The target is a YchJ-like middle NTF2-like domain-containing protein from a Planctomycetota bacterium: MEPPPAPASPCRSLVRAMKDPCPCGGGDYAACCGRFHSGAEPETAEQCMRARYSAYARKDAAFLVRTSHPLMRAKIDAKGLRASFNAGWQRLEVLAVELGQAGDQTGTVHFKAHAAAGVMEEISRFCRIGGAWVYRDGKRP

The starting design is a 90-residue minibinder: GDDEEVARILKLYKTNPFVKRLLKQAKQIEKLLEKRKGKPGSAAYKLLKLMQKTIEVIIAKLVAAPDPKAVVKKYKGTADFIEKQIKILQ

Predicted complex (target, then binder):
């Protein structure tokens, strides 16, 4: 019921400010990646990538499975997910986006993800399956 | 939240023979597409892309279905067709 832009209650404006920041750095979680974790579809590859990063940070396995290309799902296991969830993700830095817009069928996102133990840098490919953006694969530059 | 759904999907991928067959076909198709990346307008390349898309759709239906056996029965012939085309195009 925390609105919106709508001032739901007199005292709640103070509570809404940075109460639950999105791990991806895009502002309040509920208005950022939380939308996609709650069922809205990412419109761009970058939104999908940011939402997947936030899912790792928030340990949302279901989002990661359903936004993985069918071929990549075969490589997902519980031990690997647990290790990724416990990596201590601190900050996401998006370096470049190529294609991946609302009208595209493919796209790439180049990023650095900063964890306690170090930096993971990847150029990730995304594509549409049934209209929805999914993670296809990635490589280290 | 959806731990049971995640477990169900991952179990499907690990244990369903039809899913394993489709994943193998998808790998073979990917290799054939890479070989032909210089001729993306060719009939062979277009057929490979269509078969790749078809496999992706079938797997999505298997994941969504309350009973994957019905989907397996419906699409077994399609997997047989894809297998034949892969052998022709190798």
């Amino acid at each position: 019921m925390e609105p919106p832009p709508a001032p739901a209650s007199p005292c709640r404006s103070l509570v809404r400010a940075m109460k639950d920041p999105c791990p991806c750095g895009g502002g309040d979680y509920a208005a950022c990646c939380g939308r996609f974790h709650s069922g809205a579809e990412p419109e761009t590859a970058e939104q999908c990538m940011r939402a997947r990063y936030s899912a790792y940070a928030r340990k949302d396995a279901a989002f990661l499975v359903r936004t993985s290309h069918p071929l990549m799902r075969a490589k997902i296991d519980a031990k690997g997910l647990r290790a990724s969830f416990n990596a201590g993700w601190q900050r996401l830095e998006v370096l470049a986006v190529e294609l991946g817009q609302a009208g595209d069928q493919t796209g790439t996102v180049h990023f650095k993800a900063h964890a306690a133990a170090g930096v993971m840098e990847e150029i990730s490919r995304f594509c549409r399956i049934g209209g929805a953006w999914v993670y296809r694969d990635g490589k280290r530059p | 939240g959806d731990d049971e759904e995640v477990a169900r999907i991952l179990k499907l991928y690990k244990t369903n023979p039809f899913v394993k067959r489709l994943l193998k076909q998808a790998k073979q198709i990917e290799k054939l597409l890479e070989k032909r990346k210089g001729k993306p307008g060719s009939a062979a390349y277009k057929l490979l892309k269509l078969m790749q898309k078809t496999i992706e759709v079938i797997i999505a239906k298997l994941v969504a279905a309350p009973d994957p056996k019905a989907v397996v029965k419906k699409y077994k012939g399609t997997a047989d067709f894809i297998e034949k085309q892969i052998k022709i195009l190798q």

The site centres on the target's helical residues A61, A62, V65, P70, L71, R73 and A74, with loop residues H69 and I76 and strand residue I129 alongside. The binder's first helix runs across much of this surface. Its second helix meets target L71 and R136, and its third meets target H69, P70 and I129. All structures and binding effects here are computed predictions, not laboratory measurements.

## Positions 9 and 56

Does I to P at position 9, with E to R at position 56, bring stronger binding than the starting design? No, predicted binding is about equal, and the start remains the running best. The binder's I9 touches target V65, while its E56 hydrogen-bonds to target H69 and touches I129. Neither new residue keeps a steady contact, but the binder settles in a different orientation, which may compensate.

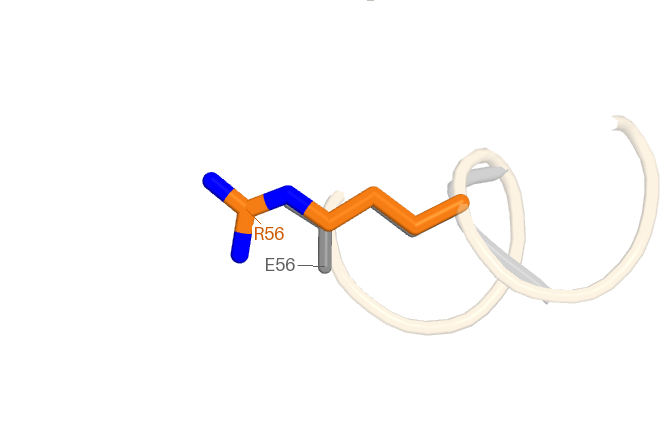
E to R at position 56, with the old side chain gray and the new orange; target residues, blue elsewhere, are too distant to appear. In every panel, a dashed line is a polar contact in that particular model; the text follows the consensus of the predictions, so the two can differ.

## Positions 10 and 56

Does L to I at position 10, with E to N at position 56, make the binder stick better? No, predicted binding worsens. Binder L10, on helix 1, rests against target I76, and binder E56 reaches target H69 and I129 from helix 3. The mutant has no reliable placement, and either replacement could be responsible.

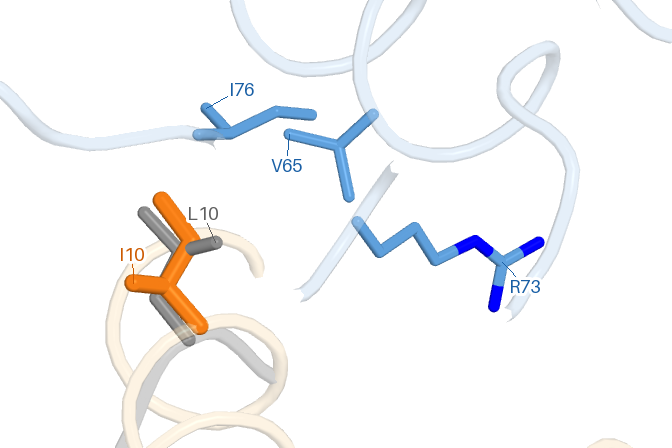
L to I at position 10, overlaid on the earlier complex near target V65, R73 and I76.

## Position 23

Does L to F at position 23 make this a weaker binder? Yes, it is predicted to be weaker. The leucine, on helix 2, lies against target L71, whereas phenylalanine yields no dependable complex. Its rigid ring may be too bulky for this space.

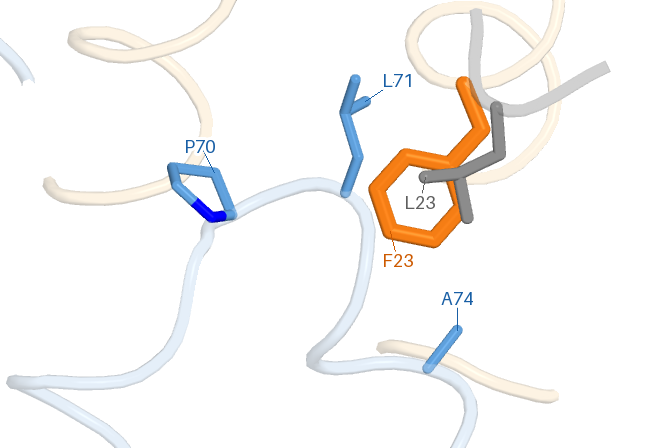
L to F at position 23, with target P70, L71 and A74.

## Position 10

Is the mutant with L to V at position 10 at least as good as the running best? No, its predicted binding falls short. Leucine reaches target I76, but with valine the binder's placement becomes uncertain. Both are nonpolar, so the shorter side chain probably lacks the necessary reach.

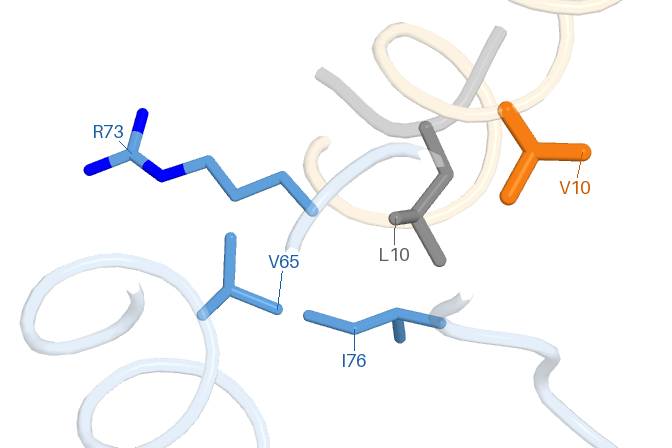
L to V at position 10, with target V65, R73 and I76.

## Position 26

Does A to Y at position 26 strengthen binding? Yes, predicted binding is far stronger, and this mutant becomes the running best. From helix 2, alanine touches only target L71, while tyrosine lies against both H69 and L71. The broad ring probably covers surface that a methyl group leaves open, outweighing a lost contact between binder V6 and target V65.

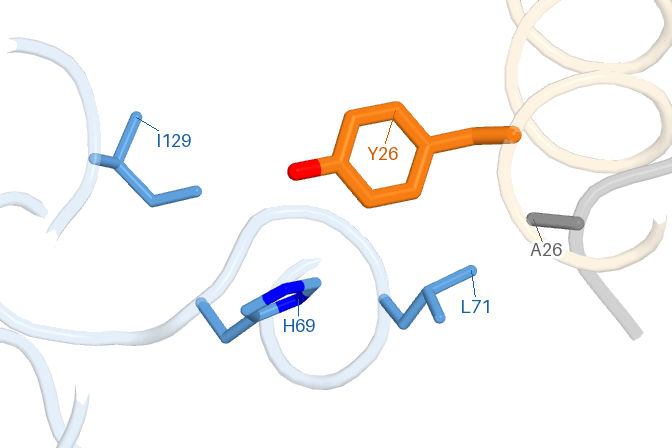
A to Y at position 26, with target H69, L71 and I129.

## Positions 10 and 26

Does L to Y at position 10, with Y to Q at position 26, improve the binder's grip? No, modelled binding is far worse. In the running best, binder L10 meets target V65 and I76, and binder Y26 covers target H69 and L71. The mutant cannot be placed with confidence. Crowding at 10 and loss of the ring at 26 are both plausible causes.

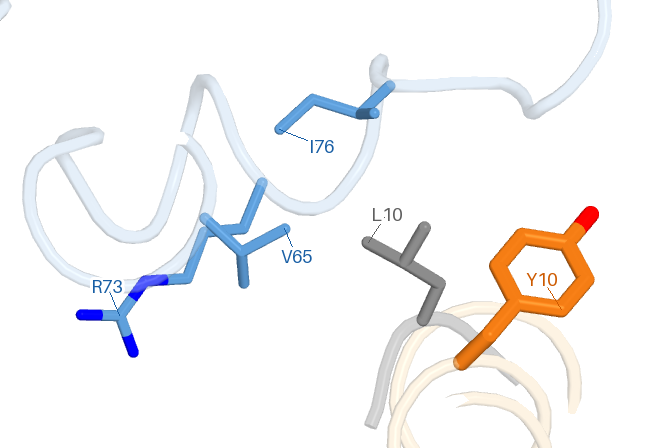
L to Y at position 10, overlaid on the earlier complex near target V65, R73 and I76.

## Positions 19 and 66

Does V to M at position 19, with P to A at position 66, weaken binding? No, it is in fact predicted to be stronger, and both replacements join the running best. Position 19 is in helix 2 and position 66 in a loop, and neither touches the target steadily before or after. The contacts do not explain the gain or show which replacement supplies it.

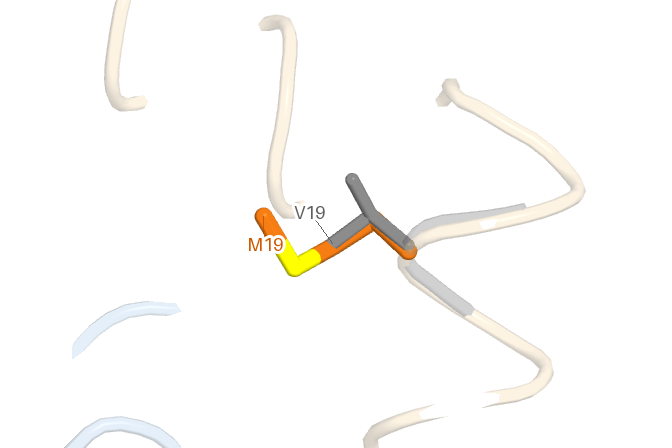
V to M at position 19, with no target residue close enough to draw.

## Position 68

Does P to V at position 68 keep the binder up to the standard of the running best? Yes, predicted binding matches it, though without a gain the replacement is not kept. Neither side chain at this helix 4 position engages the target, which fits the result.

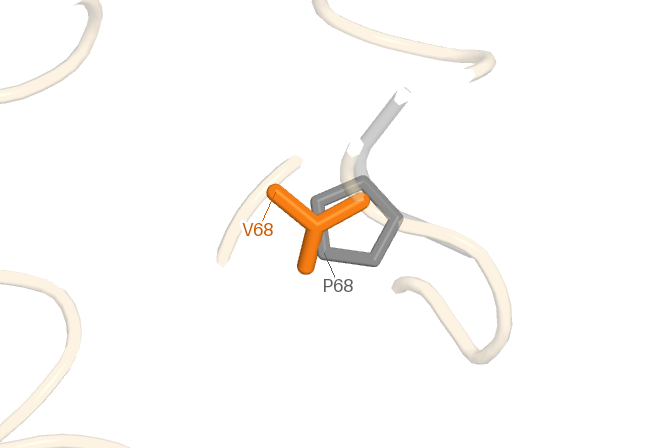
P to V at position 68, with no target residue nearby.

## Position 13

Does Y to L at position 13 bring stronger binding? No, predicted binding weakens greatly. Binder Y13, on helix 1, sits against target P70, R73 and A74 and hydrogen-bonds to R73. With leucine, no trustworthy arrangement emerges. Leucine has neither the flat ring nor the hydroxyl, so nonpolar character alone seems insufficient here.

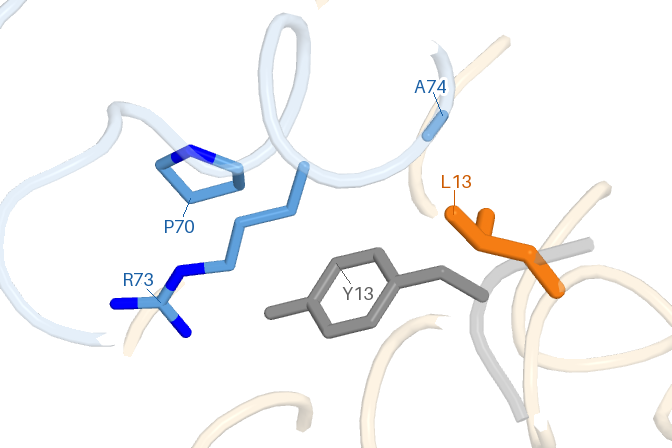
Y to L at position 13, overlaid on the earlier complex near target P70, R73 and A74.

## Positions 70 and 73

Does the binder stick better with A to K at position 70 and K to N at position 73? No, computed binding stays roughly where it is, and the running best stands. These helix 4 positions make no lasting target contact in either version, so moving the positive charge probably matters little.

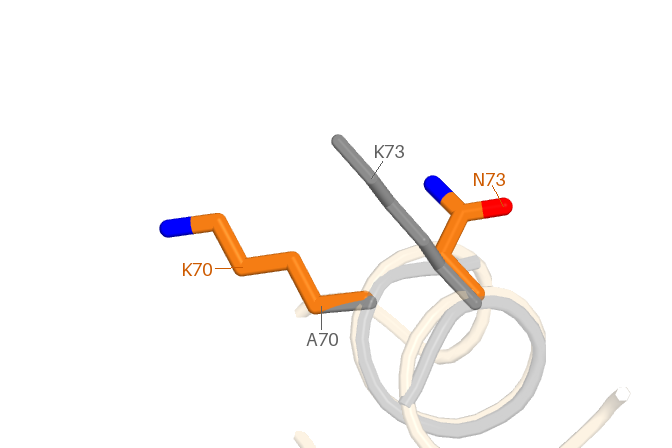
A to K at position 70 and K to N at position 73 of the binder, with no target residue in range.

## Positions 6 and 56

Does V to D at position 6, with E to V at position 56, make a weaker binder? Yes, a far weaker one is predicted. Binder V6, on helix 1, contacts target A61 and A62, and binder E56 touches target I129. The mutant has no well-defined docking position. Pressing a charged aspartate against nonpolar alanines is probably costly, although the replacement at 56 may contribute.

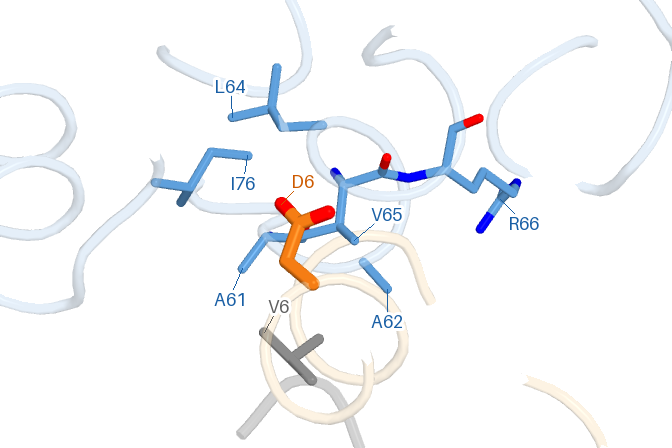
V to D at position 6, overlaid on the earlier complex near target residues including A61, A62 and V65.

## Position 26 again

Does Y to D at position 26 clear the bar set by the running best? No, predicted binding falls far short. The tyrosine now hydrogen-bonds to target H69 as well as lying against H69 and L71, while aspartate leaves the complex uncertain. A short, charged side chain presumably cannot cover this surface, consistent with the earlier gain over alanine.

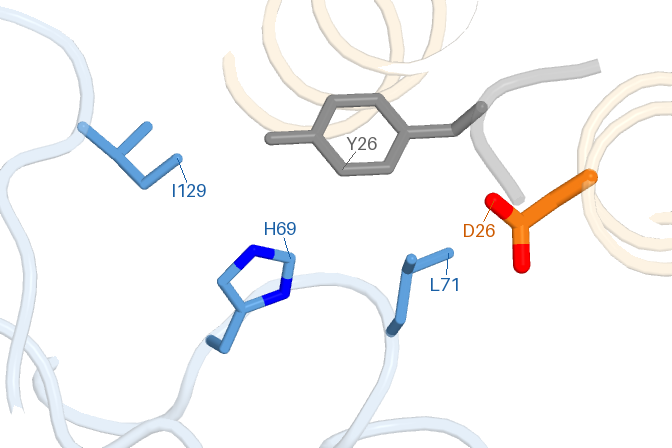
Y to D at position 26, with target H69, L71 and I129.

## Position 49

Does K to L at position 49 give stronger binding? No, modelled binding matches the running best, which stays. Neither residue at this helix 3 position holds a target contact, so the added nonpolar surface apparently finds no partner there.

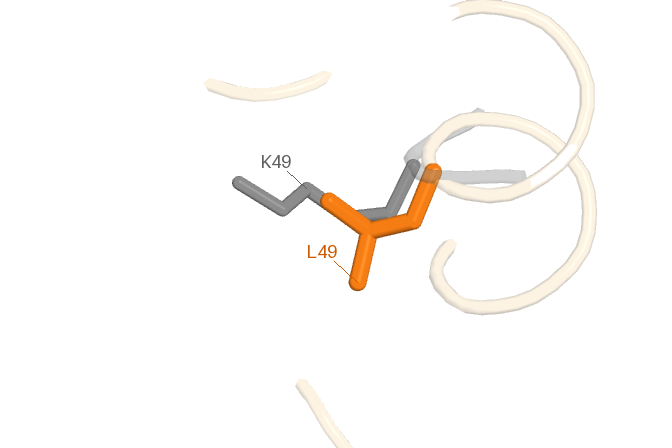
K to L at position 49, with no target residue close enough to show.

## Positions 45 and 67

Does Y to G at position 45, with D to N at position 67, help the binder hold on? No, predicted binding is about the same, and neither replacement is kept. Position 45 in helix 3 and position 67 in a loop lack steady target contacts in both versions. Unlike the tyrosines at 13 and 26, this one appears dispensable.

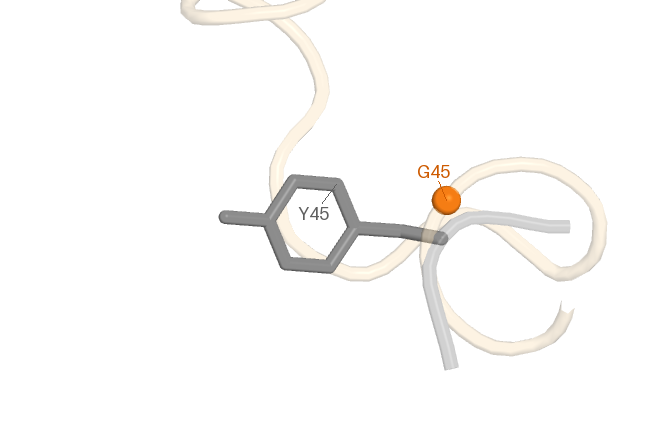
Y to G at position 45, with no target residue nearby.

## Positions 30 and 63

Does E to I at position 30, with V to E at position 63, weaken the binder? No, predicted binding is stronger, and this mutant becomes the running best. On helix 2, binder E30 forms a salt bridge with target R136, whereas isoleucine only grazes target H69 and L71. On helix 3, binder V63 has no steady partner, but glutamate forms a salt bridge with target R73.

Binder Y26 also gains contact with target P70, while binder L10 loses target V65. The new charge pair may be better placed than the old one, but neither replacement is tested alone.

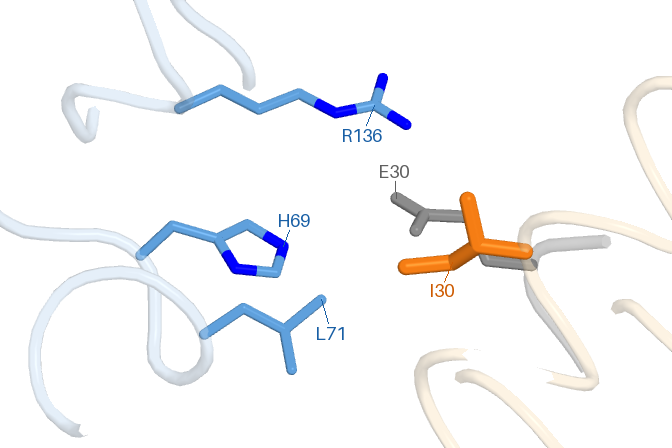
E to I at position 30, with target H69, L71 and R136.

## Position 23 again

Is the mutant with L to I at position 23 as good as the running best? Yes, it is predicted to match it, but is not carried forward. Leucine touches target P70 and L71, and isoleucine adds A74, while binder Y13 loses its hydrogen bond to target R73. These changes may offset each other. An aliphatic residue of the same size seems to fit where phenylalanine does not.

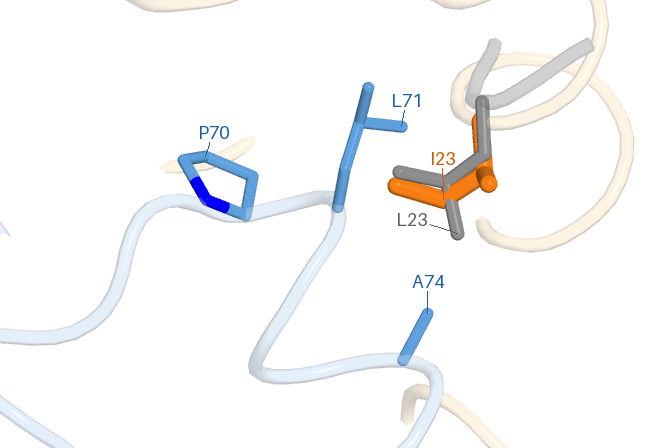
L to I at position 23, with target P70, L71 and A74.

## Positions 10 and 13

Does L to K at position 10, with Y to L at position 13, produce stronger binding? No, predicted binding drops sharply. Binder L10 meets target I76, and binder Y13 lies against target P70, R73 and A74, hydrogen-bonding to R73. The mutant has no convincing bound arrangement. Leucine at 13 is very damaging by itself, so any added cost of the charged lysine is unclear.

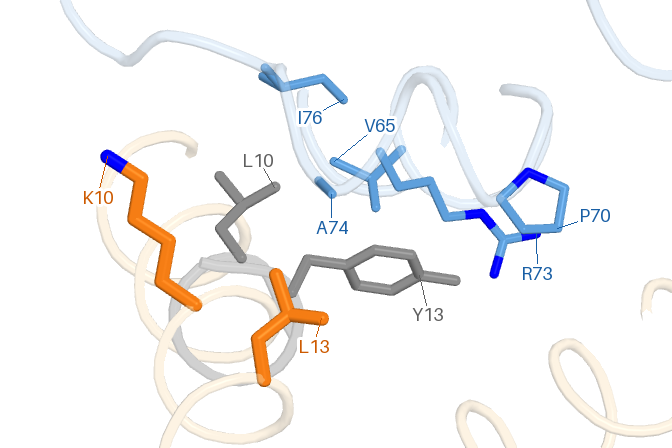
L to K at position 10 and Y to L at position 13, with target V65, P70, R73, A74 and I76.

## What this target wants

The overall best design is predicted to bind far better than the start. It carries V to M at position 19, A to Y at position 26, E to I at position 30, V to E at position 63 and P to A at position 66.

Its sequence is: GDDEEVARILKLYKTNPFMKRLLKQYKQIIKLLEKRKGKPGSAAYKLLKLMQKTIEVIIAKLEAAADPKAVVKKYKGTADFIEKQIKILQ

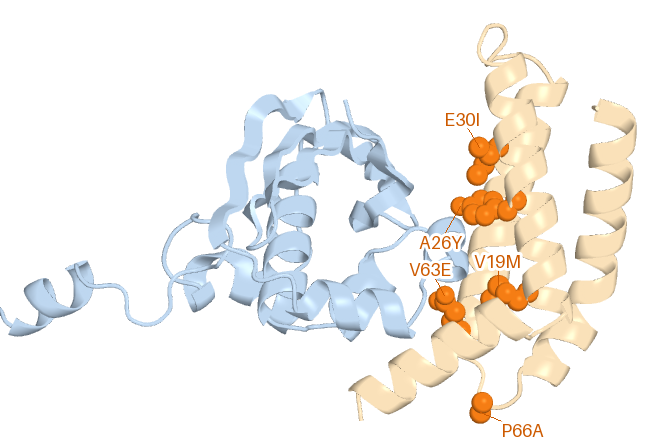
The final complex, with the target pale blue, the binder pale orange and the side chains that differ from the start as orange spheres.

The predictions favor tyrosines on the target's stretch from H69 to A74. Binder Y13 covers target P70, R73 and A74, and binder Y26 covers target H69, P70 and L71, each combining a broad ring with a hydrogen bond. They also favor leucine at 10 to reach target I76, and leucine or isoleucine at 23 beside target P70 and L71.

Support for nonpolar valine at 6, for isoleucine at 30 with glutamate at 63 facing target R73, and for methionine at 19 with alanine at 66 comes only from paired replacements. The confidently modelled interface also places binder D2 against target A62, binder K27 against target L71 and binder E56 against target I129, while binder K14 hydrogen-bonds to the backbone of target A74 and I76. None of these is tested alone.

The predictions argue against shortening the side chain at 10, putting a bulky ring at 23, or trading the tyrosines for leucine at 13 or aspartate at 26. Most replacements tried away from the interface leave predicted binding about where it is.